Editing a minibinder against YajD

The target is YajD, a putative HNH nuclease from Eubacteriales. Its site is a largely helical surface with an adjoining loop, and the binder is a 63-residue, three-helix protein.

Target: MALKKLCAKCGRIIDYGNRYCDRCQVIADKMKKDRSKNYNRNNRDKETQSFYNSSEWKAIVSVVKLRDQGLCLHCLSKNKLSYYNAIHHIEELKENKDKALDIDNLICLCRSCHAKIHSEYKTKNKSELQNKLRELVGGYNKVL

Starting binder: MLLTPEQIRRIARNALENRIRVVRRMGRSKGDSEATIAEKVRESLREMISGVPEFREYYKEFQ

Here is the predicted structure of the unmutated complex.
Amino acid sequence: MALKKLCAKCGRIIDYGNRYCDRCQVIADKMKKDRSKNYNRNNRDKETQSFYNSSEWKAIVSVVKLRDQGLCLHCLSKNKLSYYNAIHHIEELKENKDKALDIDNLICLCRSCHAKIHSEYKTKNKSELQNKLRELVGGYNKVL
Amino acid sequence: MLLTPEQIRRIARNALENRIRVVRRMGRSKGDSEATIAEKVRESLREMISGVPEFREYYKEFQ
């Protein structure tokens, strides 16, 4: 049985295993090439990509997922069960590389909370928010 | 530098206990019966294993 799917860009029916139809694949390849040139101008982006691909990072992700139950701890603190979307560095990778693999510096967040926290990290509220996130991680195991 | 298997087991056990505690507290806050709470606990643990398959090994310890 030949499986079919929709082109992710234009919606034309295509063979399973491809993301785009032939026309859209050409556009996607050109866009990818242009994006690659921009990123190659910044060696720090390559170091960041290497970190997230590392076996050490992947091992720590598994532990943090276990600790946080695969849930957003911010939502959990409000008695809501919401599945995580990302693991967030409380002190960001560029801010403190020594804590990059420290599970006490890592927290599972849903898409909504992660987006809001990233936005607030760009404000004067960052330090206060970091303290709140540390409390969520540190308080997770308390007996009530 | 990474955690030992024993440390990971302790983390998983604590997470399972915490999930049960949270689900029970939420159910009691809503006035659910103990039977309803028990079913919600079972459902929540199944969802936990589905989302974090690594829990399957540790879930048996609580059966």

Initially the binder covers the target's hydrophobic V63, L66, I103 and Y140, basic K65 and R67, and polar Q69. Nothing here is measured in a lab; all structures and outcomes are computed predictions. Each step edits the best design so far, the parent. Residues are the binder's unless labelled as the target's.

1. R25K and F55Y. R25 has no steady contact, while F55 in helix 3 rests on target L66 and Q69. With these edits, predicted affinity decreases. No reliable pose emerges. The added hydroxyl is the likelier culprit because it sits at the interface, but the edits can't be separated.

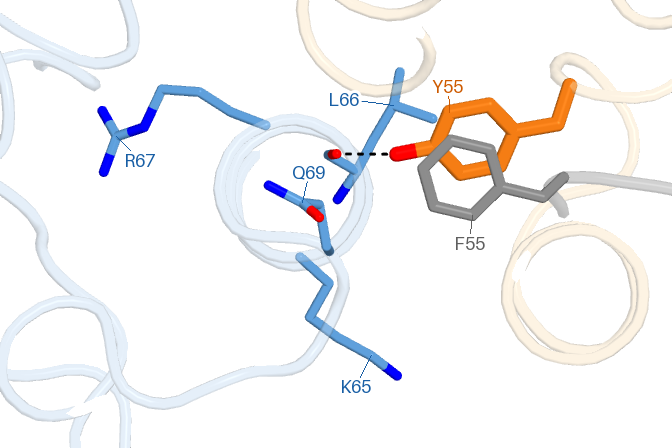
F55Y beside target K65, L66, R67 and Q69, with the old side chain gray, the new one orange and target residues blue. In every panel, a dashed line is a polar contact in that particular model; the text counts only contacts that most of the models share.

2. I11A, S44A and E47N. I11 in helix 1 lies against target L66 and R67; in helix 2, S44 is free and E47 grazes target Y83. Assessed computationally, the binder badly underperforms the parent. It can't be placed confidently, plausibly because alanine leaves a hole where isoleucine covers hydrophobic surface.

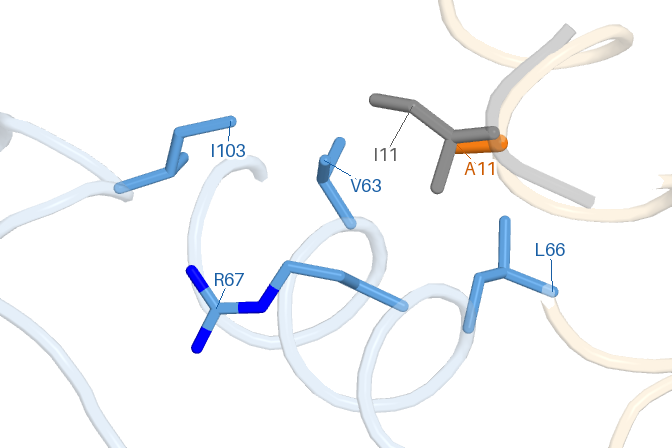
I11A overlaid on the parent's pose, near target V63, L66, R67 and I103.

3. I8M, R19I and E54M. I8 touches target V63, R19 in helix 1 hydrogen-bonds to target Q69, and E54 meets target L66. The binder bearing these is predicted to stick far worse than the parent. Its position is uncertain. Isoleucine can't replace arginine's side-chain hydrogen bond, though either methionine could also contribute.

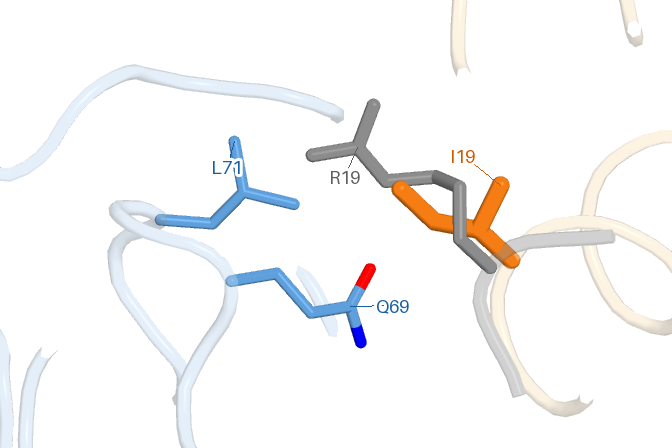
R19I overlaid on the parent's pose, near target Q69 and L71.

4. A15F and V52Q. A15 in helix 1 sits against target R67, and V52, in a loop, against target K65. In the model, the change seems to hurt severely. No clear complex forms. Perhaps a phenyl ring won't fit where a methyl group already reaches the target.

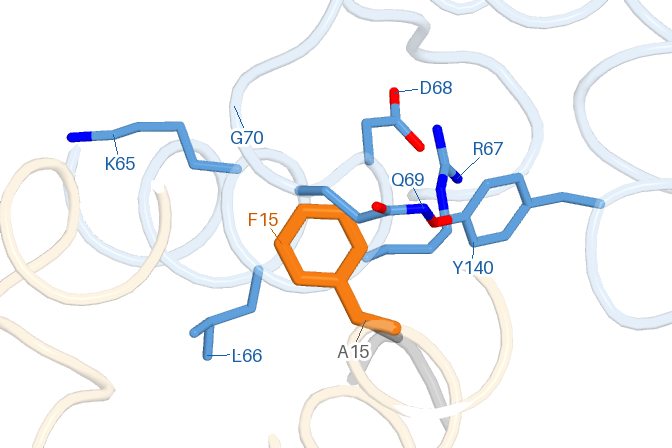
A15F overlaid on the parent's pose, near target K65 through G70 and Y140.

5. L2K and R19D. L2 brushes target A59 and I60, and R19 bonds to target Q69. Predicted engagement wanes sharply. There is no dependable pose, but aspartate lacks arginine's reach and hydrogen-bond donors, which likely matters.

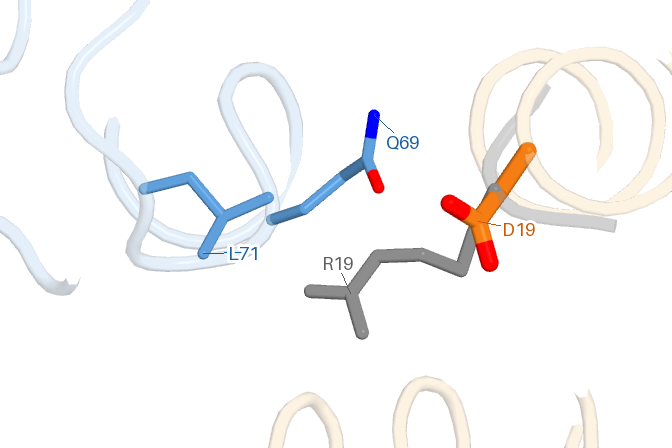
R19D overlaid on the parent's pose, near target Q69 and L71.

6. L3H and G51R. L3, in the N-terminal loop, contacts target V63 and I103; G51, ending helix 2, has no steady partner. Predicted affinity increases greatly, and this becomes the parent. H3 keeps only target I103, while R51 lies against target Y83. Arginine's flat, charged tip suits an aromatic ring, making it the likelier contributor, though neither edit is tested alone. In this pose R19 and E47 also bond to target Y83.

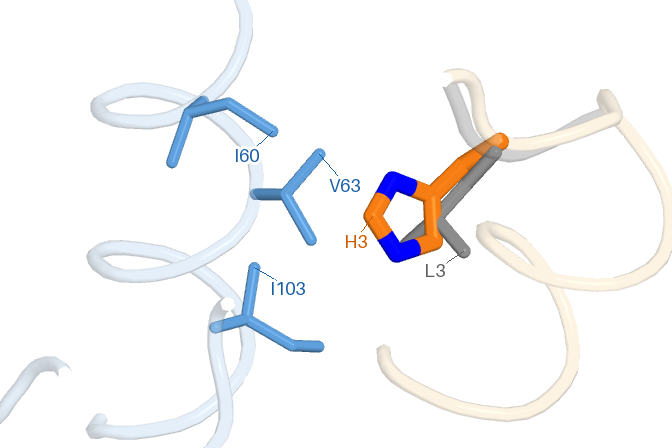
L3H with target I60, V63 and I103.

7. N14D and N18E. Both helix 1 asparagines skim target K142, and N18 also skims target Q69. On assessment, the variant is predicted to underperform the parent. D14 has no stable contact, E18 only brushes target Q69 and the target's C-terminal tail, and M26 leaves target L81. That lost packing may be part of the cost.

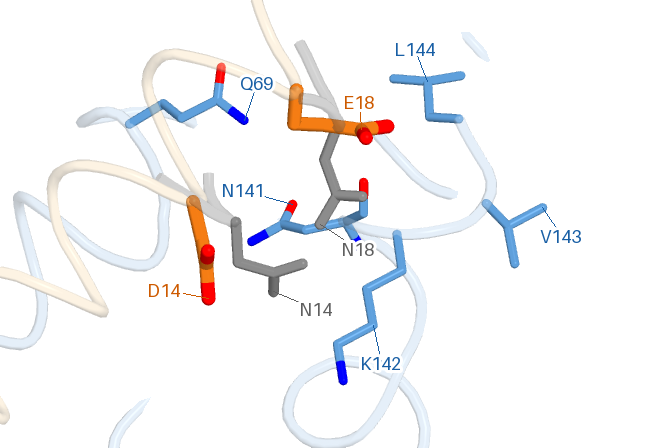
N18E and N14D with target Q69 and N141 through L144.

8. R25F and E47I. In the parent, R25 hydrogen-bonds to target N79 and E47 to target Y83. This binder is expected to stick far worse. It finds no convincing pose, probably because neither hydrophobic replacement can make those bonds.

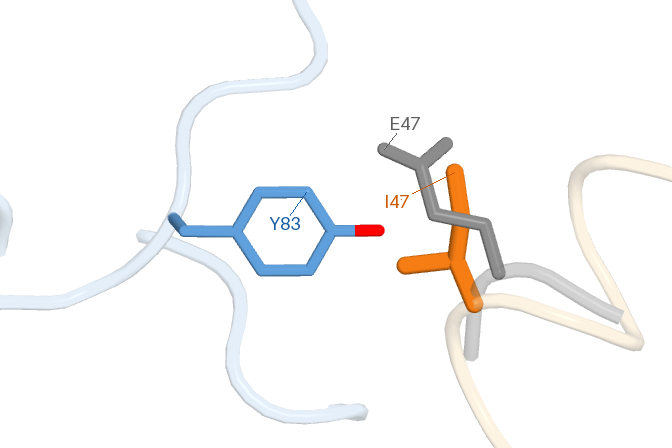
E47I overlaid on the parent's pose, near target Y83.

9. A15H and E47K. A15 nestles against target R67, and E47 bonds to target Y83. The pair seems to hurt predicted binding badly. The pose is unresolved. Histidine may crowd position 15, as suspected for phenylalanine, while lysine can't accept a hydrogen bond and adds positive charge near R19 and R51.

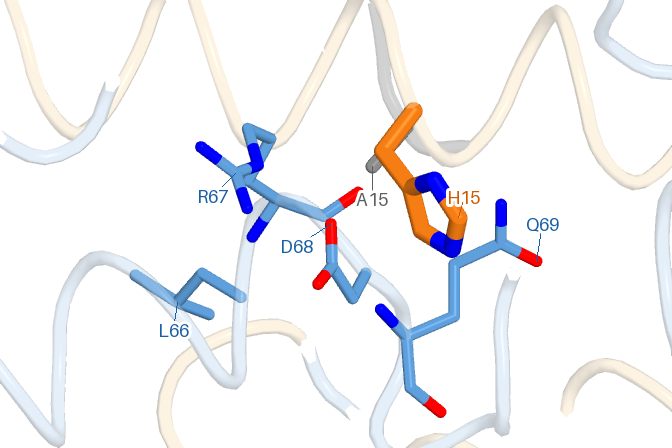
A15H overlaid on the parent's pose, near target L66 through Q69.

10. R25Q and M26Q. Late in helix 1, R25 bonds to target N79, and M26 covers target N79, K80 and L81. Modelled engagement wanes. Neither glutamine holds a contact, R19 loses target L71, and V22 loses target L76. New packing of A12 on target L66 and N18 on target L144 apparently doesn't compensate.

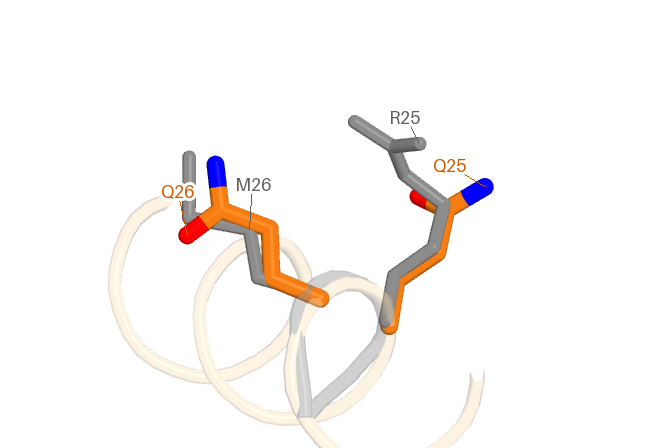
M26Q and R25Q, with the parent overlaid on the new pose and no target residue near enough to draw.

11. R19W, M26H and R51V. R19 bonds to target Q69 and Y83 and touches target L71, M26 covers target N79 through L81, and R51 leans on target Y83. As a result of the edits, predicted affinity drops steeply. No trustworthy pose remains. Rigid tryptophan probably can't bridge both polar partners, but three contacts change at once.

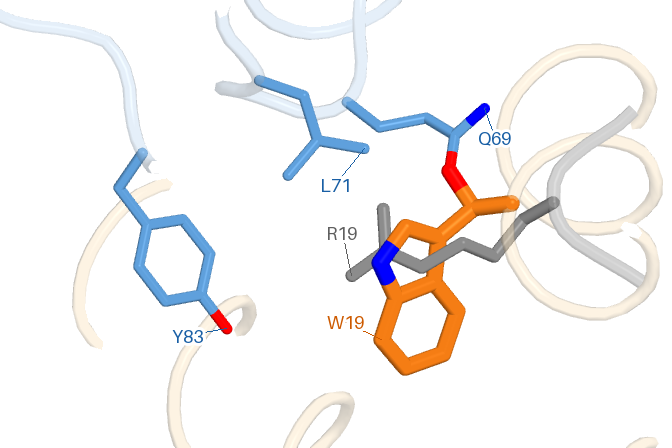
R19W with target Q69, L71 and Y83.

12. H3I and F55Y. H3 touches target I103, and F55 target L66 and Q69. Assessed in the model, the binder falls far short of the parent. Both replacements keep that packing, Y55 adds a hydrogen bond to the backbone of target L66, and M1 gains target I60. However, R19 loses target L71 and M26 loses target L81. Accommodating the hydroxyl may shift the binder; F55Y features in two losses, though never alone.

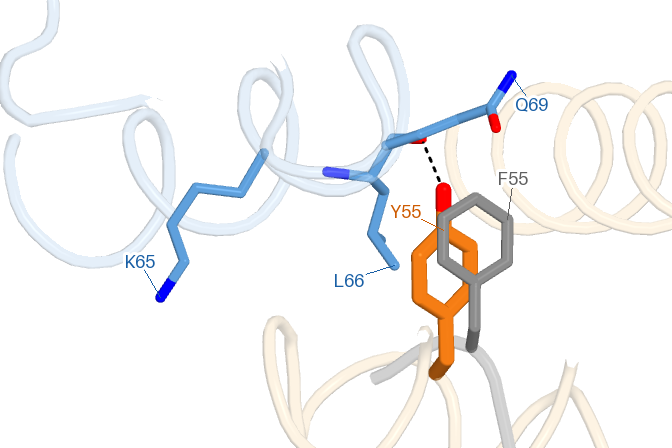
F55Y with target K65, L66 and Q69.

13. H3V, V23F and R25E. H3 contacts target I103, V23 has no steady partner, and R25 bonds to target N79. The binder bearing these is predicted to stick worse than the parent. F23 reaches target L81, but V3 only grazes target I60 and V63, and E25 is unengaged. R19 loses its bond to target Q69 and its contact with target L71, and V22 leaves target L76. These losses likely outweigh the gain.

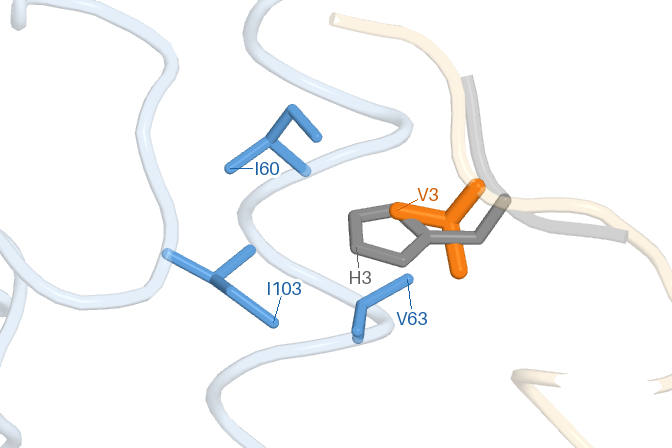
H3V with target I60, V63 and I103.

14. N18E and I49L. N18 lightly touches target Q69 and K142; I49 in helix 2 has no steady target contact. The change seems to help predicted binding, and both edits join the parent. E18 skims target Q69 and Y140, L49 stays off the target, and Q7 gains target L144. The edited residues' contacts don't explain the gain, but it points suspicion in step 7 toward N14D.

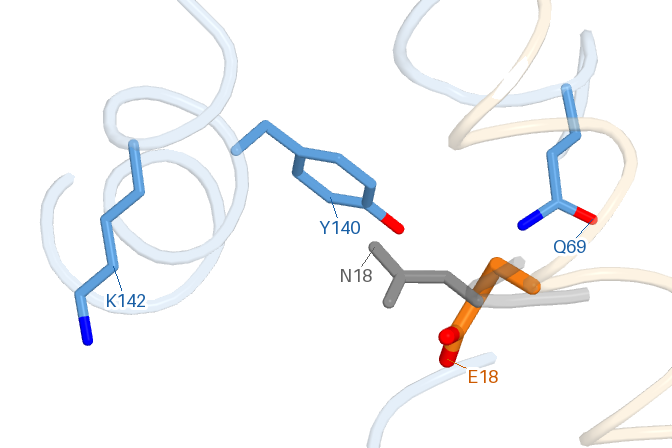
N18E with target Q69, Y140 and K142.

15. Q7E and N14D. These helix 1 residues now lie against target L144 and V143, respectively. Computed engagement weakens. Both contacts vanish, and I11 loses target L144 too. Carboxylates probably suit this hydrophobic tail less than neutral amides do.

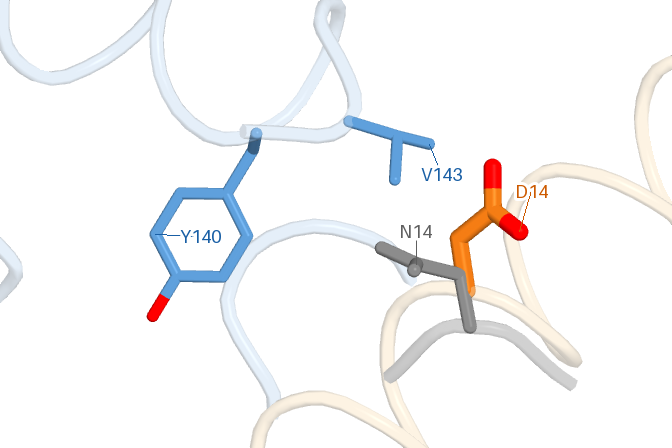
N14D with target Y140 and V143.

16. R19Q and S44L. R19 bonds to target Y83 and to both backbone and side chain of target Q69; S44 brushes target L81. Predicted affinity decreases greatly. The binder has no reliable placement. Glutamine is polar but probably too short to span that network, and leucine may add crowding.

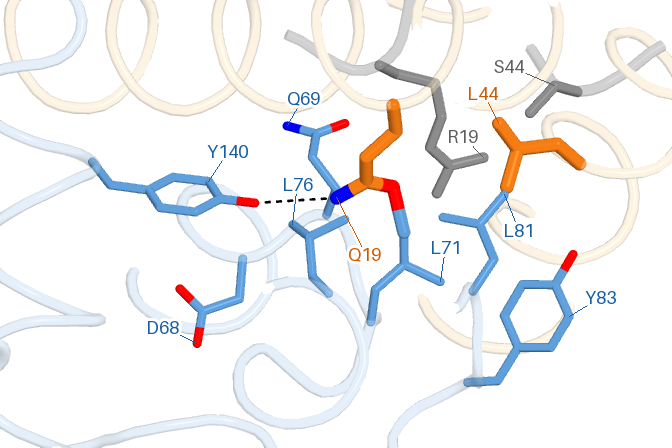
R19Q and S44L with target residues including Q69, L71, L81 and Y83.

17. I8V, S29E and E39R. I8 sits on target V63, while S29 in helix 1 and E39 in helix 2 have no steady partners. Once assessed, the binder is predicted to outperform the parent, and all three edits stay. V8 only grazes target V63 and L66, R39 remains free, and E29 hydrogen-bonds to target N79. E18 settles onto target Y140, while Q7 loses target L144 and V22 loses target L76. The new bond is a plausible cause, since an amide can donate to E29 while accepting from R25, but it isn't isolated.

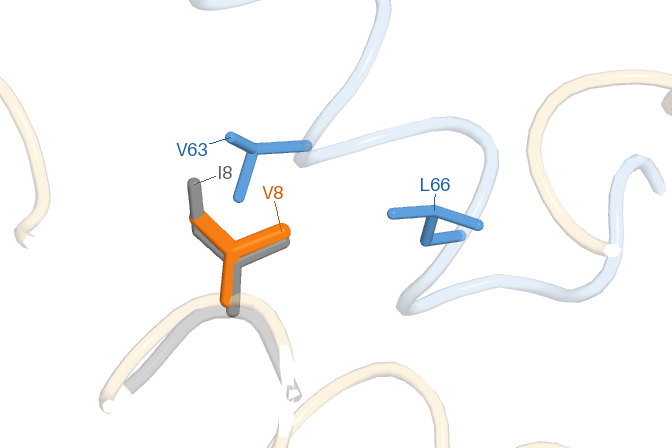
I8V with target V63 and L66.

The best design comes from step 17 and carries L3H, I8V, N18E, S29E, E39R, I49L and G51R. It is predicted to bind far better than the start, with a confidently modelled interface.

Final binder: MLHTPEQVRRIARNALEERIRVVRRMGREKGDSEATIARKVRESLREMLSRVPEFREYYKEFQ

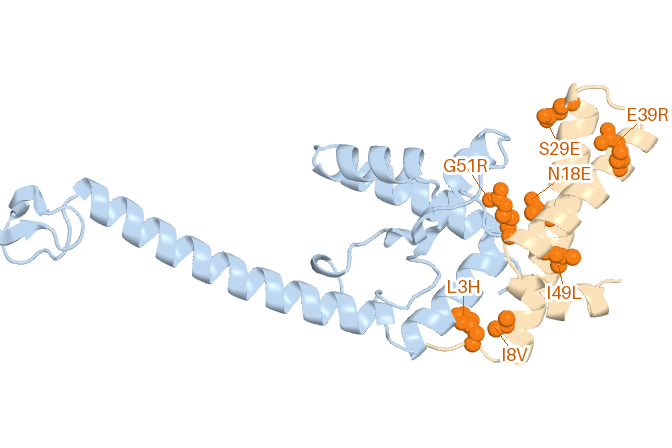
The final complex, with the target pale blue, the binder pale orange and side chains that differ from the start as orange spheres.

The predictions favor a hydrophobic patch beside a polar network. I11, A12 and F55 cover target L66, with V52 and a salt bridge from E54 at target K65. Arginine at 19 links target Q69 and Y83, and E47 and R51 flank that tyrosine. Long polar side chains at 25 and 29 bond to target N79, while methionine at 26 covers target L81. Position 15 appears to need a small residue, and 14 a neutral one.

They disfavor replacing R19, R25, M26 or E47, shrinking I11, enlarging A15, and putting aspartate at 14 or tyrosine at 55. Every step combines edits, so these preferences are inferences, best supported where different variants agree, as at R19.